Q: The target is a VRR-NUC domain-containing protein from Pseudomonadota.

Target sequence: MSGLETRIQADIINFLIRDDRIAWVHRCNTGKSLVNGRMVEFGLGRGTADIIGMTCNGKFLAIEVKTPTGRISDHQRMWLKRVAMHGGLAAVVRSIDDVKASLNAGCGVVYGL

Starting binder: SRERERLLRRYREIAEILLQMIAAYPEARERMTAEDVRELREVLEEEDPAKAFRVVLRLGRKLAAILAEAERERARAQ

Here is the predicted structure of the unmutated complex.
């Protein structure tokens, strides 16, 4: 993940944590950590959305973050479409403005596709 | 009703994701209790959308807080 993408993602998380419409949010990262002296892998794995959460009115939130020129994989596209089909808020975003717009958009489609 | 079933499907999917997160993150496995896991599993069979919502709201917030703290701790250790 590029430094620009990482920075955009961090800004989006900081915005979502503070937004009254958002009940909880999680940055879906992966890595390794020491647990009882052993290295243990963590995270949901590749292909999941970068950010997941829930709105205060109970909608699942799934957000994929891209740089301005970044492309979404077919796997990510289908994952986000499934979220939208089940009534969640699914979006591909490149800025905080995109996040704000996605929160105001209707359900059933993936914002930014 | 159709709305009731739609809400229950939505909350059950959220509960399943929360259970996956607990399994996938060591700090969640350590700090989420057996009772928390049981409550999430009960959402999968719950017929009252309001009860299911309250569980995923409370435990989603708890889990997100645990994982945010774990991320800060990992960043400090680097």
């Amino acid at each position: 993940m590029s430094g620009l993408e990482t920075r955009i993602q961090a800004d989006i998380i900081n915005f979502l944590i503070r937004d009254d419409r958002i009940a909880w949010v999680h940055r879906c990262n992966t890595g390794k950590s020491l647990v009882n002296g052993r290295m243990v892998e963590f995270g949901l794995g590749r292909g999941t959305a970068d950010i997941i959460g829930m709105t205060c009115n109970g909608k699942f939130l799934a957000i994929e973050v891209k740089t301005p020129t970044g492309r979404i994989s077919d796997h990510q596209r289908m994952w986000l479409k499934r979220v939208a089909m089940h009534g969640g808020l699914a979006a591909v975003v490149r800025s905080i403005d995109d996040v704000k717009a996605s929160l105001n958009a209707g359900c059933g489609v993936v914002y930014g596709l | 009703s159709r709305e009731r079933e739609r809400l229950l499907r939505r909350y059950r999917e959220i509960a399943e994701i929360l259970l996956q997160m607990i399994a996938a993150y060591p700090e969640a496995r350590e700090r989420m209790t057996a009772e928390d896991v049981r409550e999430l599993r009960e959402v999968l069979e719950e017929e009252d959308p309001a009860k299911a919502f309250r569980v995923v709201l409370r435990l989603g917030r708890k889990l997100a807080a645990i994982l945010a703290e774990a991320e800060r701790e990992r960043a400090r250790a680097q």

A: Every structure and outcome here is a computational prediction, with no laboratory measurement behind it.

Q: The binder's Leu67, in helix 4, rests against the target's His26. What does Leu67 to Ala do?

A: The mutant underperforms badly in silico, and no reliable binding pose emerges. Alanine is probably too short to cover the histidine ring.

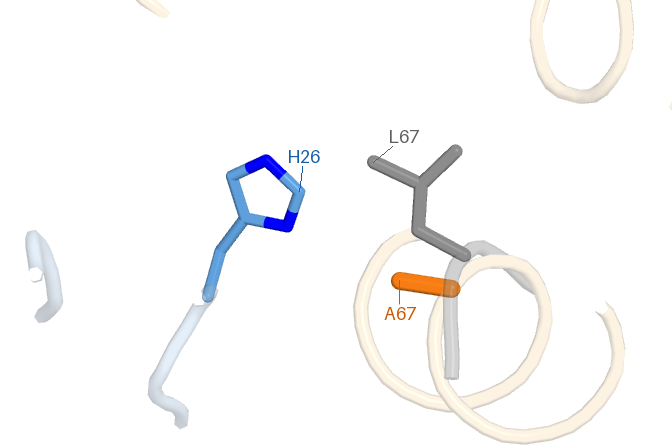
Leu67 to Ala, overlaid on the earlier pose near His26, with the old side chain gray, the new one orange and target residues blue. Dashes in these pictures mark polar contacts in a single prediction; the discussion ignores those that don't recur across predictions.

Q: Also in helix 4, Leu57 touches the target's Met54. How does Leu57 to Val fare?

A: It ranks lower than the starting design. Valine keeps Met54 and adds the target's Ala23, but the binder's Tyr25 loses its hold on His26. The shorter, beta-branched side chain may seat the helix differently.

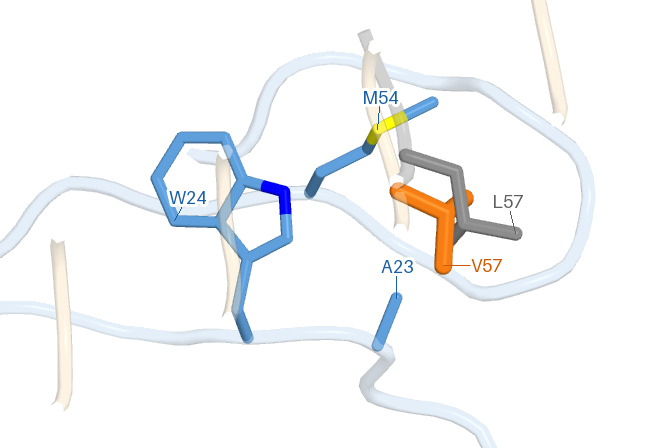
Leu57 to Val, with the target's Ala23, Trp24 and Met54.

Q: The binder's loop residue Tyr25 hydrogen-bonds to the target's His26 and the backbone of Asn29, and lies against His26, Phe42 and Gly43. What about Tyr25 to Thr?

A: Predicted affinity decreases sharply, and the binder's placement becomes uncertain. Threonine presumably cannot reach tyrosine's partners and offers nothing in exchange.

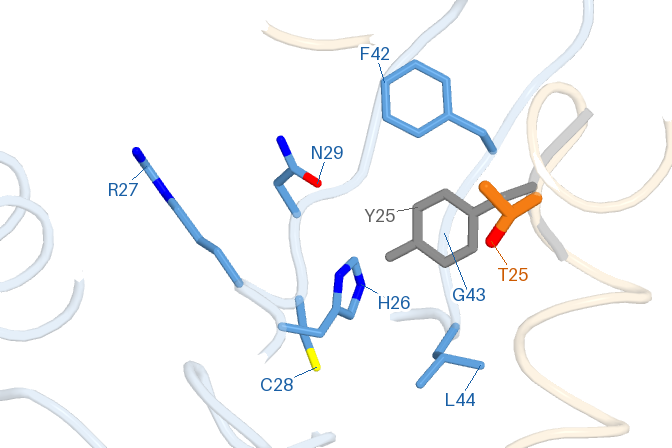
Tyr25 to Thr, overlaid on the earlier pose near the target's His26, Asn29, Phe42 and Gly43.

Q: And Tyr25 to Asp, replacing that same ring and its hydrogen bonds?

A: This mutant comes out ahead in the prediction and becomes the running best. Asp25 has no lasting contact with the target, but the pose shifts. The binder's Glu13 now meets Phe42, Ile17 meets Leu44, and Gln20 hydrogen-bonds to Leu44's backbone, while Ala24 and Pro26 let go. Since threonine does so poorly, removing the ring is not enough; aspartate may favor a loop shape that suits the new pose.

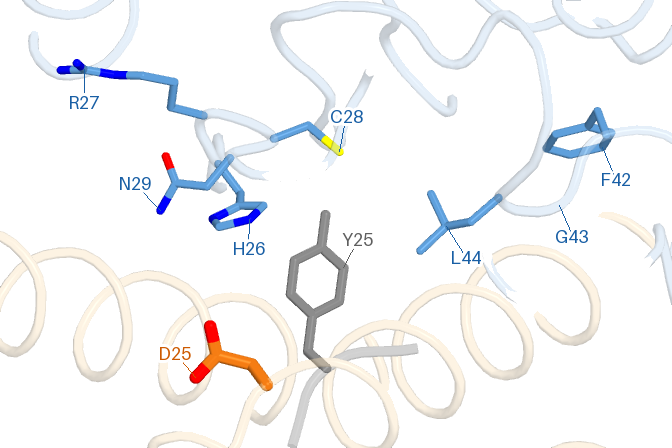
Tyr25 to Asp, with the target's His26, Asn29, Phe42, Gly43 and Leu44.

Q: Glu45, in the binder's helix 3, has no stable target contact. What happens with Glu45 to Arg?

A: It is predicted to strengthen binding, so Arg45 joins Asp25 in the running best. Arginine stays clear of the target too, and the contacts leave the gain unexplained.

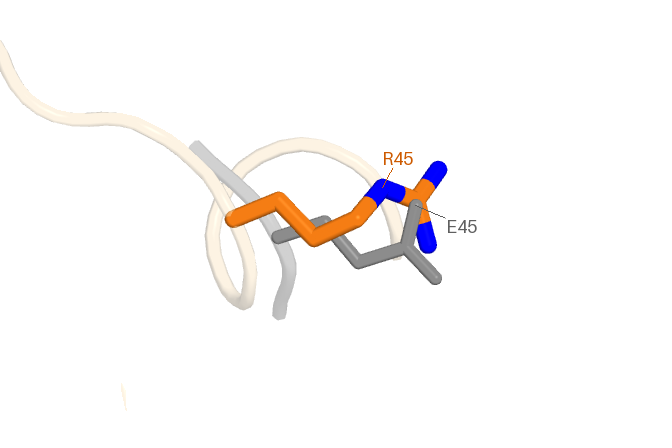
Glu45 to Arg, with no target residue near enough to be drawn.

Q: Back at the binder's Leu57, against the target's Met54, how does Leu57 to Met compare?

A: It ranks far below the running best, with no dependable pose. Both shorter valine and longer, more flexible methionine lose ground, suggesting that leucine's shape matters beyond its hydrophobicity.

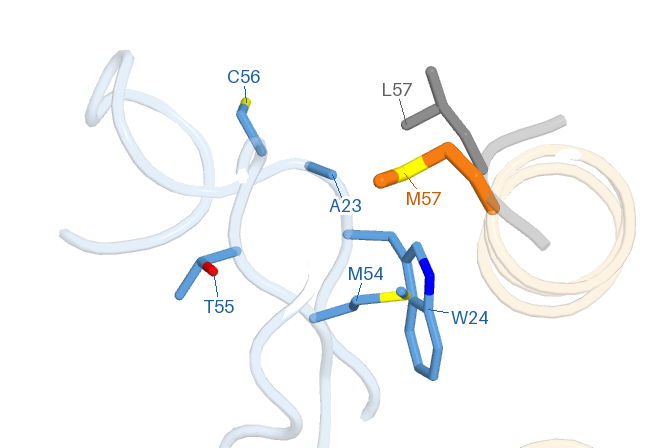
Leu57 to Met, with the target's Ala23, Trp24, Met54 and Cys56.

Q: The binder's Asp25 holds no steady contact. What does Asp25 to Tyr give?

A: The mutant falls well behind in the prediction. Tyrosine regains the target's Phe42, Gly43 and Asn29 backbone, though not His26, while the binder's Ile17 and Gln20 lose Leu44. The arrangement that accompanies aspartate appears to be worth more than the ring's own contacts.

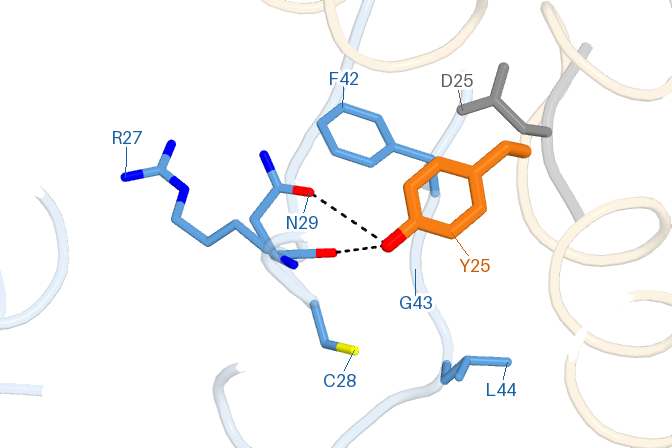
Asp25 to Tyr, with the target's Asn29, Phe42, Gly43 and Leu44.

Q: Phe53, in helix 4, lies across the target's Met54, Cys56 and Gly58. What about Phe53 to Arg?

A: It is predicted to weaken binding greatly. Arginine hydrogen-bonds to the backbone of Cys56 and touches Asn57, but leaves Met54 and Gly58, and the binder's Val56 loses its backbone hydrogen bond to Trp24. A charged group is probably a poor cover for this largely nonpolar patch.

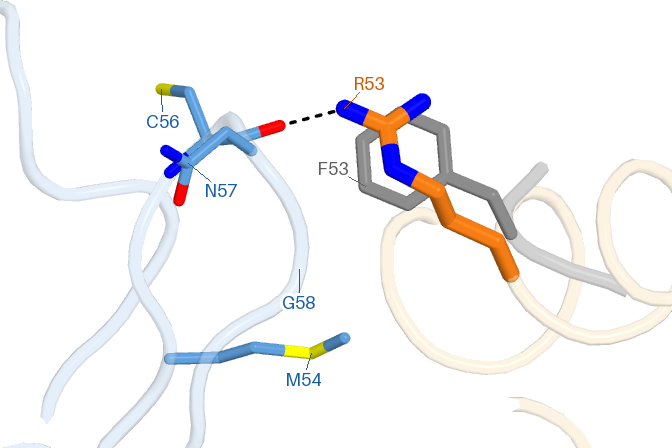
Phe53 to Arg, with the target's Met54, Cys56, Asn57 and Gly58.

Q: Ala24, in the binder's helix 1, has been without a steady partner since the pose shifted. How does Ala24 to Phe do?

A: Predicted affinity drops steeply. The ring only grazes the target's Ser33, and the binder's Phe53 loses Cys56. The bulk seems to find no pocket, though that hardly explains so large a loss.

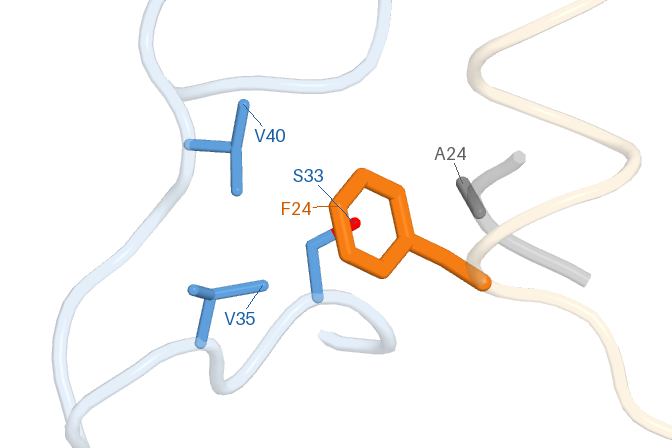
Ala24 to Phe, with the target's Ser33, Val35 and Val40.

Q: Returning to the binder's Phe53, on the target's Met54, Cys56 and Gly58, what does Phe53 to Leu do?

A: It ranks about level with the running best, which keeps phenylalanine. Leucine just brushes Met54 and Gly58, and the binder's Leu57 picks up Cys56. Val56 loses its hydrogen bond here too, so that loss alone is unlikely to explain arginine's result. Nonpolar character seems to count more than aromaticity.

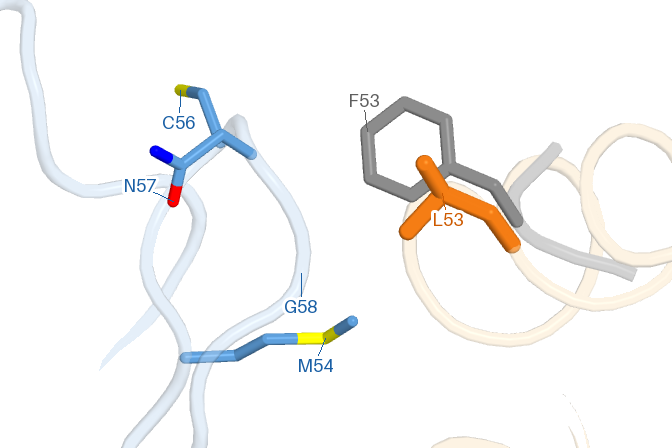
Phe53 to Leu, with the target's Met54, Cys56, Asn57 and Gly58.

Q: Arg61, in helix 4, hydrogen-bonds to the backbone of the target's Ala23 and leans on Ala23 and Trp24. What about Arg61 to Lys?

A: The mutant underperforms heavily in silico. Lysine touches both residues but lacks the hydrogen bond; the binder's Phe53 also loses Met54, and Val56 its bond to Trp24. Positive charge alone appears insufficient, and the reach and geometry of arginine's guanidinium group probably matter.

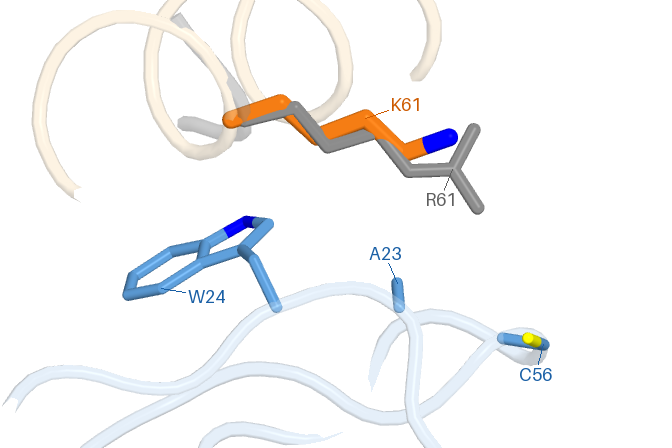
Arg61 to Lys, with the target's Ala23, Trp24 and Cys56.

Q: In helix 1, Arg10 runs alongside the target's Lys59. How does Arg10 to Asp fare?

A: It ranks much lower, and the complex has no well-defined pose. Although a negative charge might seem to suit a neighboring lysine, aspartate probably lacks the length to lie along it, and it is also less favorable in a helix.

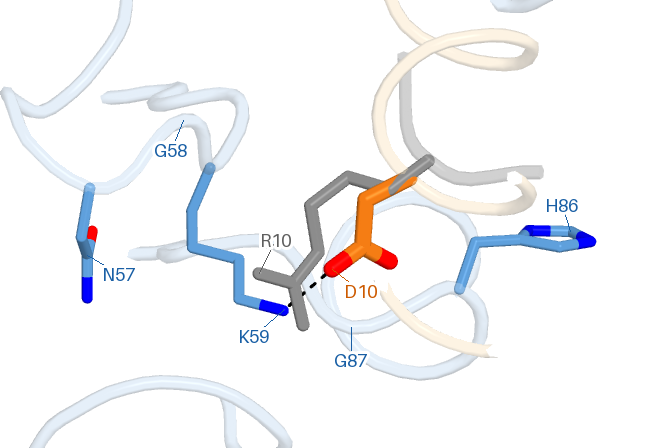
Arg10 to Asp, with the target's Gly58, Lys59, His86 and Gly87.

Q: What does Leu67 to Phe do to the binder's contact with the target's His26?

A: The mutant comes out behind in the prediction, although phenylalanine still touches His26. Taken with the alanine result, this suggests a site that needs some bulk but fits leucine better than a rigid ring.

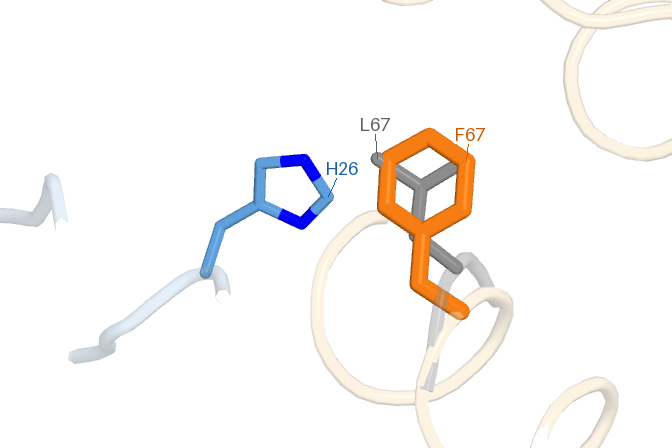
Leu67 to Phe, with the target's His26.

Q: Glu13, in helix 1, touches the target's Phe42 and His86 and hydrogen-bonds to His86. What about Glu13 to Phe?

A: It outperforms the running best in silico and takes its place. The ring settles against the target's Phe60, Arg82, Val83 and His86. The binder's Arg9 gains His86 and Ala24 regains Gly43, while Ile17 and Gln20 lose Leu44 and Phe53 loses Met54. Covering this partly hydrophobic surface probably outweighs those losses and the missing hydrogen bond.

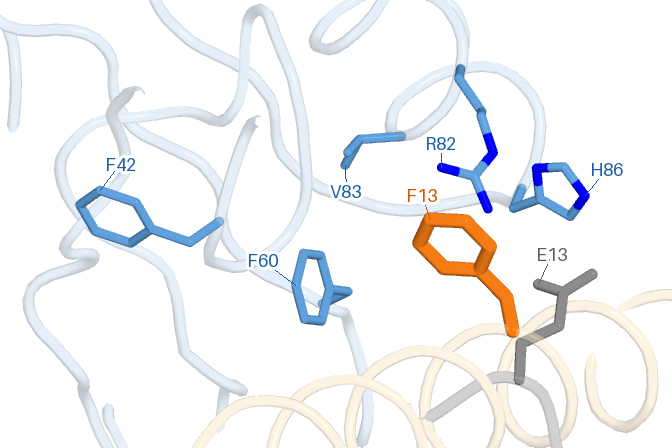
Glu13 to Phe, with the target's Phe42, Phe60, Arg82, Val83 and His86.

Q: With the binder's Ala24 now against the target's Gly43, what does Ala24 to Tyr give?

A: Predicted affinity is essentially unchanged, so alanine stays. Tyrosine touches Gly43 as well, and the binder's Ile17 recovers Leu44. Phenylalanine was costly here before Phe13 arrived, so tolerance of a ring may depend on that background or on tyrosine's hydroxyl.

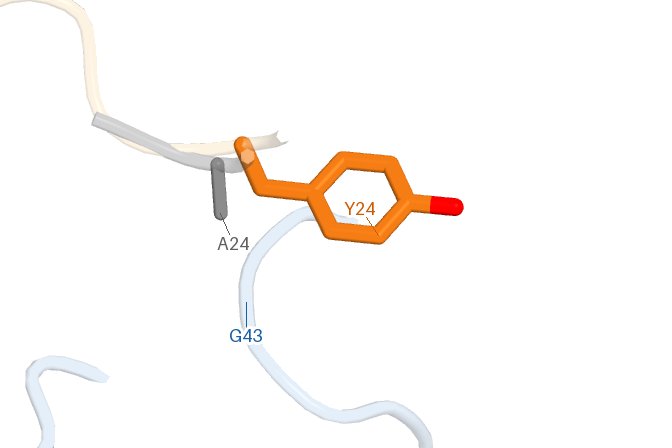
Ala24 to Tyr, with the target's Gly43.

Q: Arg9, in helix 1, touches the target's His86. How does Arg9 to His compare?

A: The two tie, near enough, in the prediction, and arginine is retained. Histidine keeps the His86 contact, which apparently needs neither arginine's length nor its full charge.

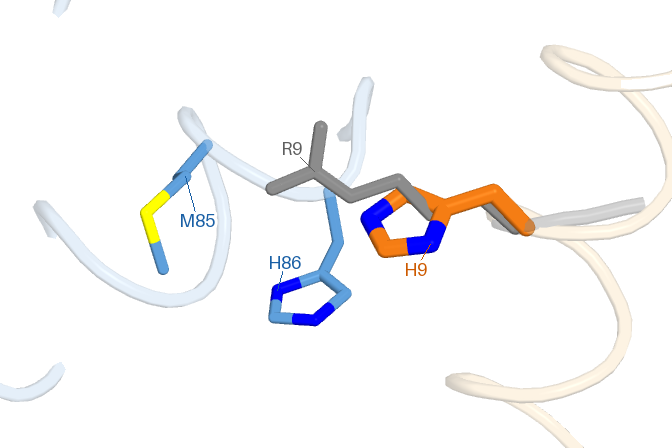
Arg9 to His, with the target's Met85 and His86.

Q: And Ala24 to Gly, removing the binder's methyl group beside the target's Gly43?

A: The ranking hardly moves, and the running best stands. Glycine makes no persistent target contact, so touching Gly43 seems to contribute little.

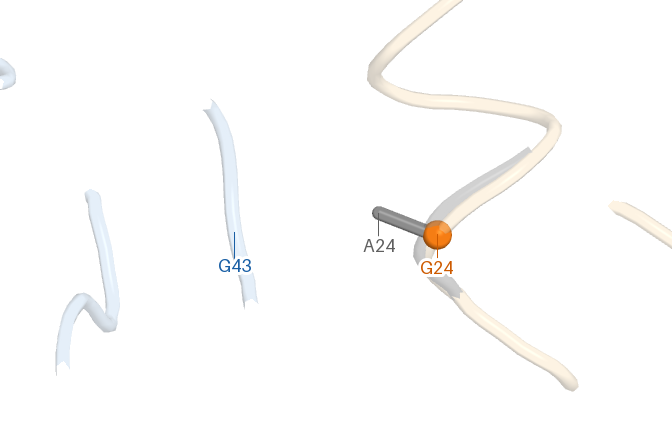
Ala24 to Gly, with the target's Gly43.

Q: Ile14, in helix 1, sits on the target's Met54 and Phe60. What does Ile14 to Ala do?

A: Predicted affinity decreases. Alanine loses Phe60 and scarcely reaches Met54, while the binder's Leu57 slips off Met54 and Arg61 off Ala23. New contacts from Met21 to the target's Trp24 and from Phe53 to Asn57 do not make up for it. Isoleucine likely fills a hydrophobic space and helps position helix 4.

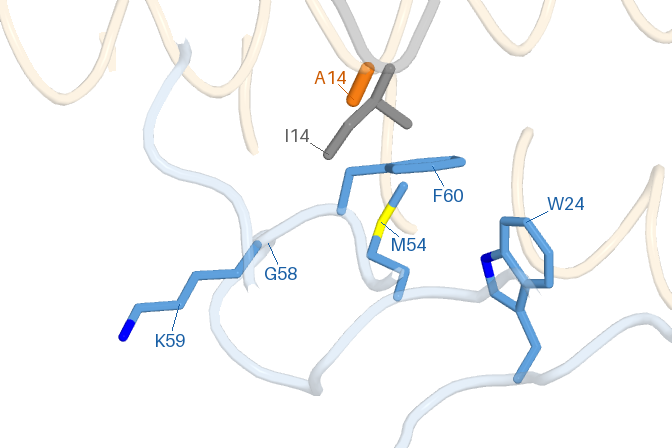
Ile14 to Ala, with the target's Trp24, Met54 and Phe60.

Q: Which design is best overall?

A: The one carrying Tyr25 to Asp, Glu45 to Arg and Glu13 to Phe. It ranks far above the start, with a confidently predicted interface.

Final binder: SRERERLLRRYRFIAEILLQMIAADPEARERMTAEDVRELREVLREEDPAKAFRVVLRLGRKLAAILAEAERERARAQ

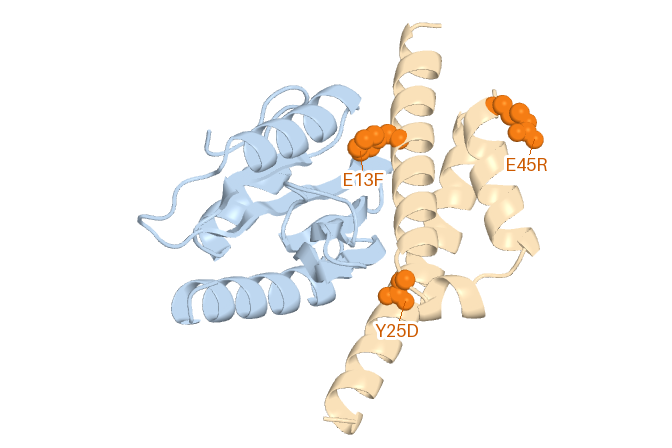
The final complex, with the target pale blue, the binder pale orange and side chains that differ from the start as orange spheres.

Q: What does this target want from a binder?

A: The predictions favor well-fitted nonpolar side chains from helices 1 and 4, laid across the target's strands and the neighboring helix. That means an aromatic ring at binder position 13 against Phe60, Val83 and His86, isoleucine at 14 over Met54 and Phe60, leucine at 57 on Met54, leucine at 67 on His26, and phenylalanine or leucine at 53. The binder's Ile17, Leu18 and Met21 extend this surface, and Glu71 forms a salt bridge with the target's Arg27, though none of these is tested by mutation.

They also favor arginine at 61, bonding to the Ala23 backbone, and at 10, beside Lys59. Aspartate at 25 and arginine at 45 help without steady target contacts. Position 9 accepts histidine, and 24 accepts glycine or tyrosine once Phe13 is present.

The changes they disfavor are alanine at 14 or 67, valine or methionine at 57, phenylalanine at 67, arginine at 53, lysine at 61, aspartate at 10, threonine or tyrosine at 25 and, at least in the earlier background, phenylalanine at 24.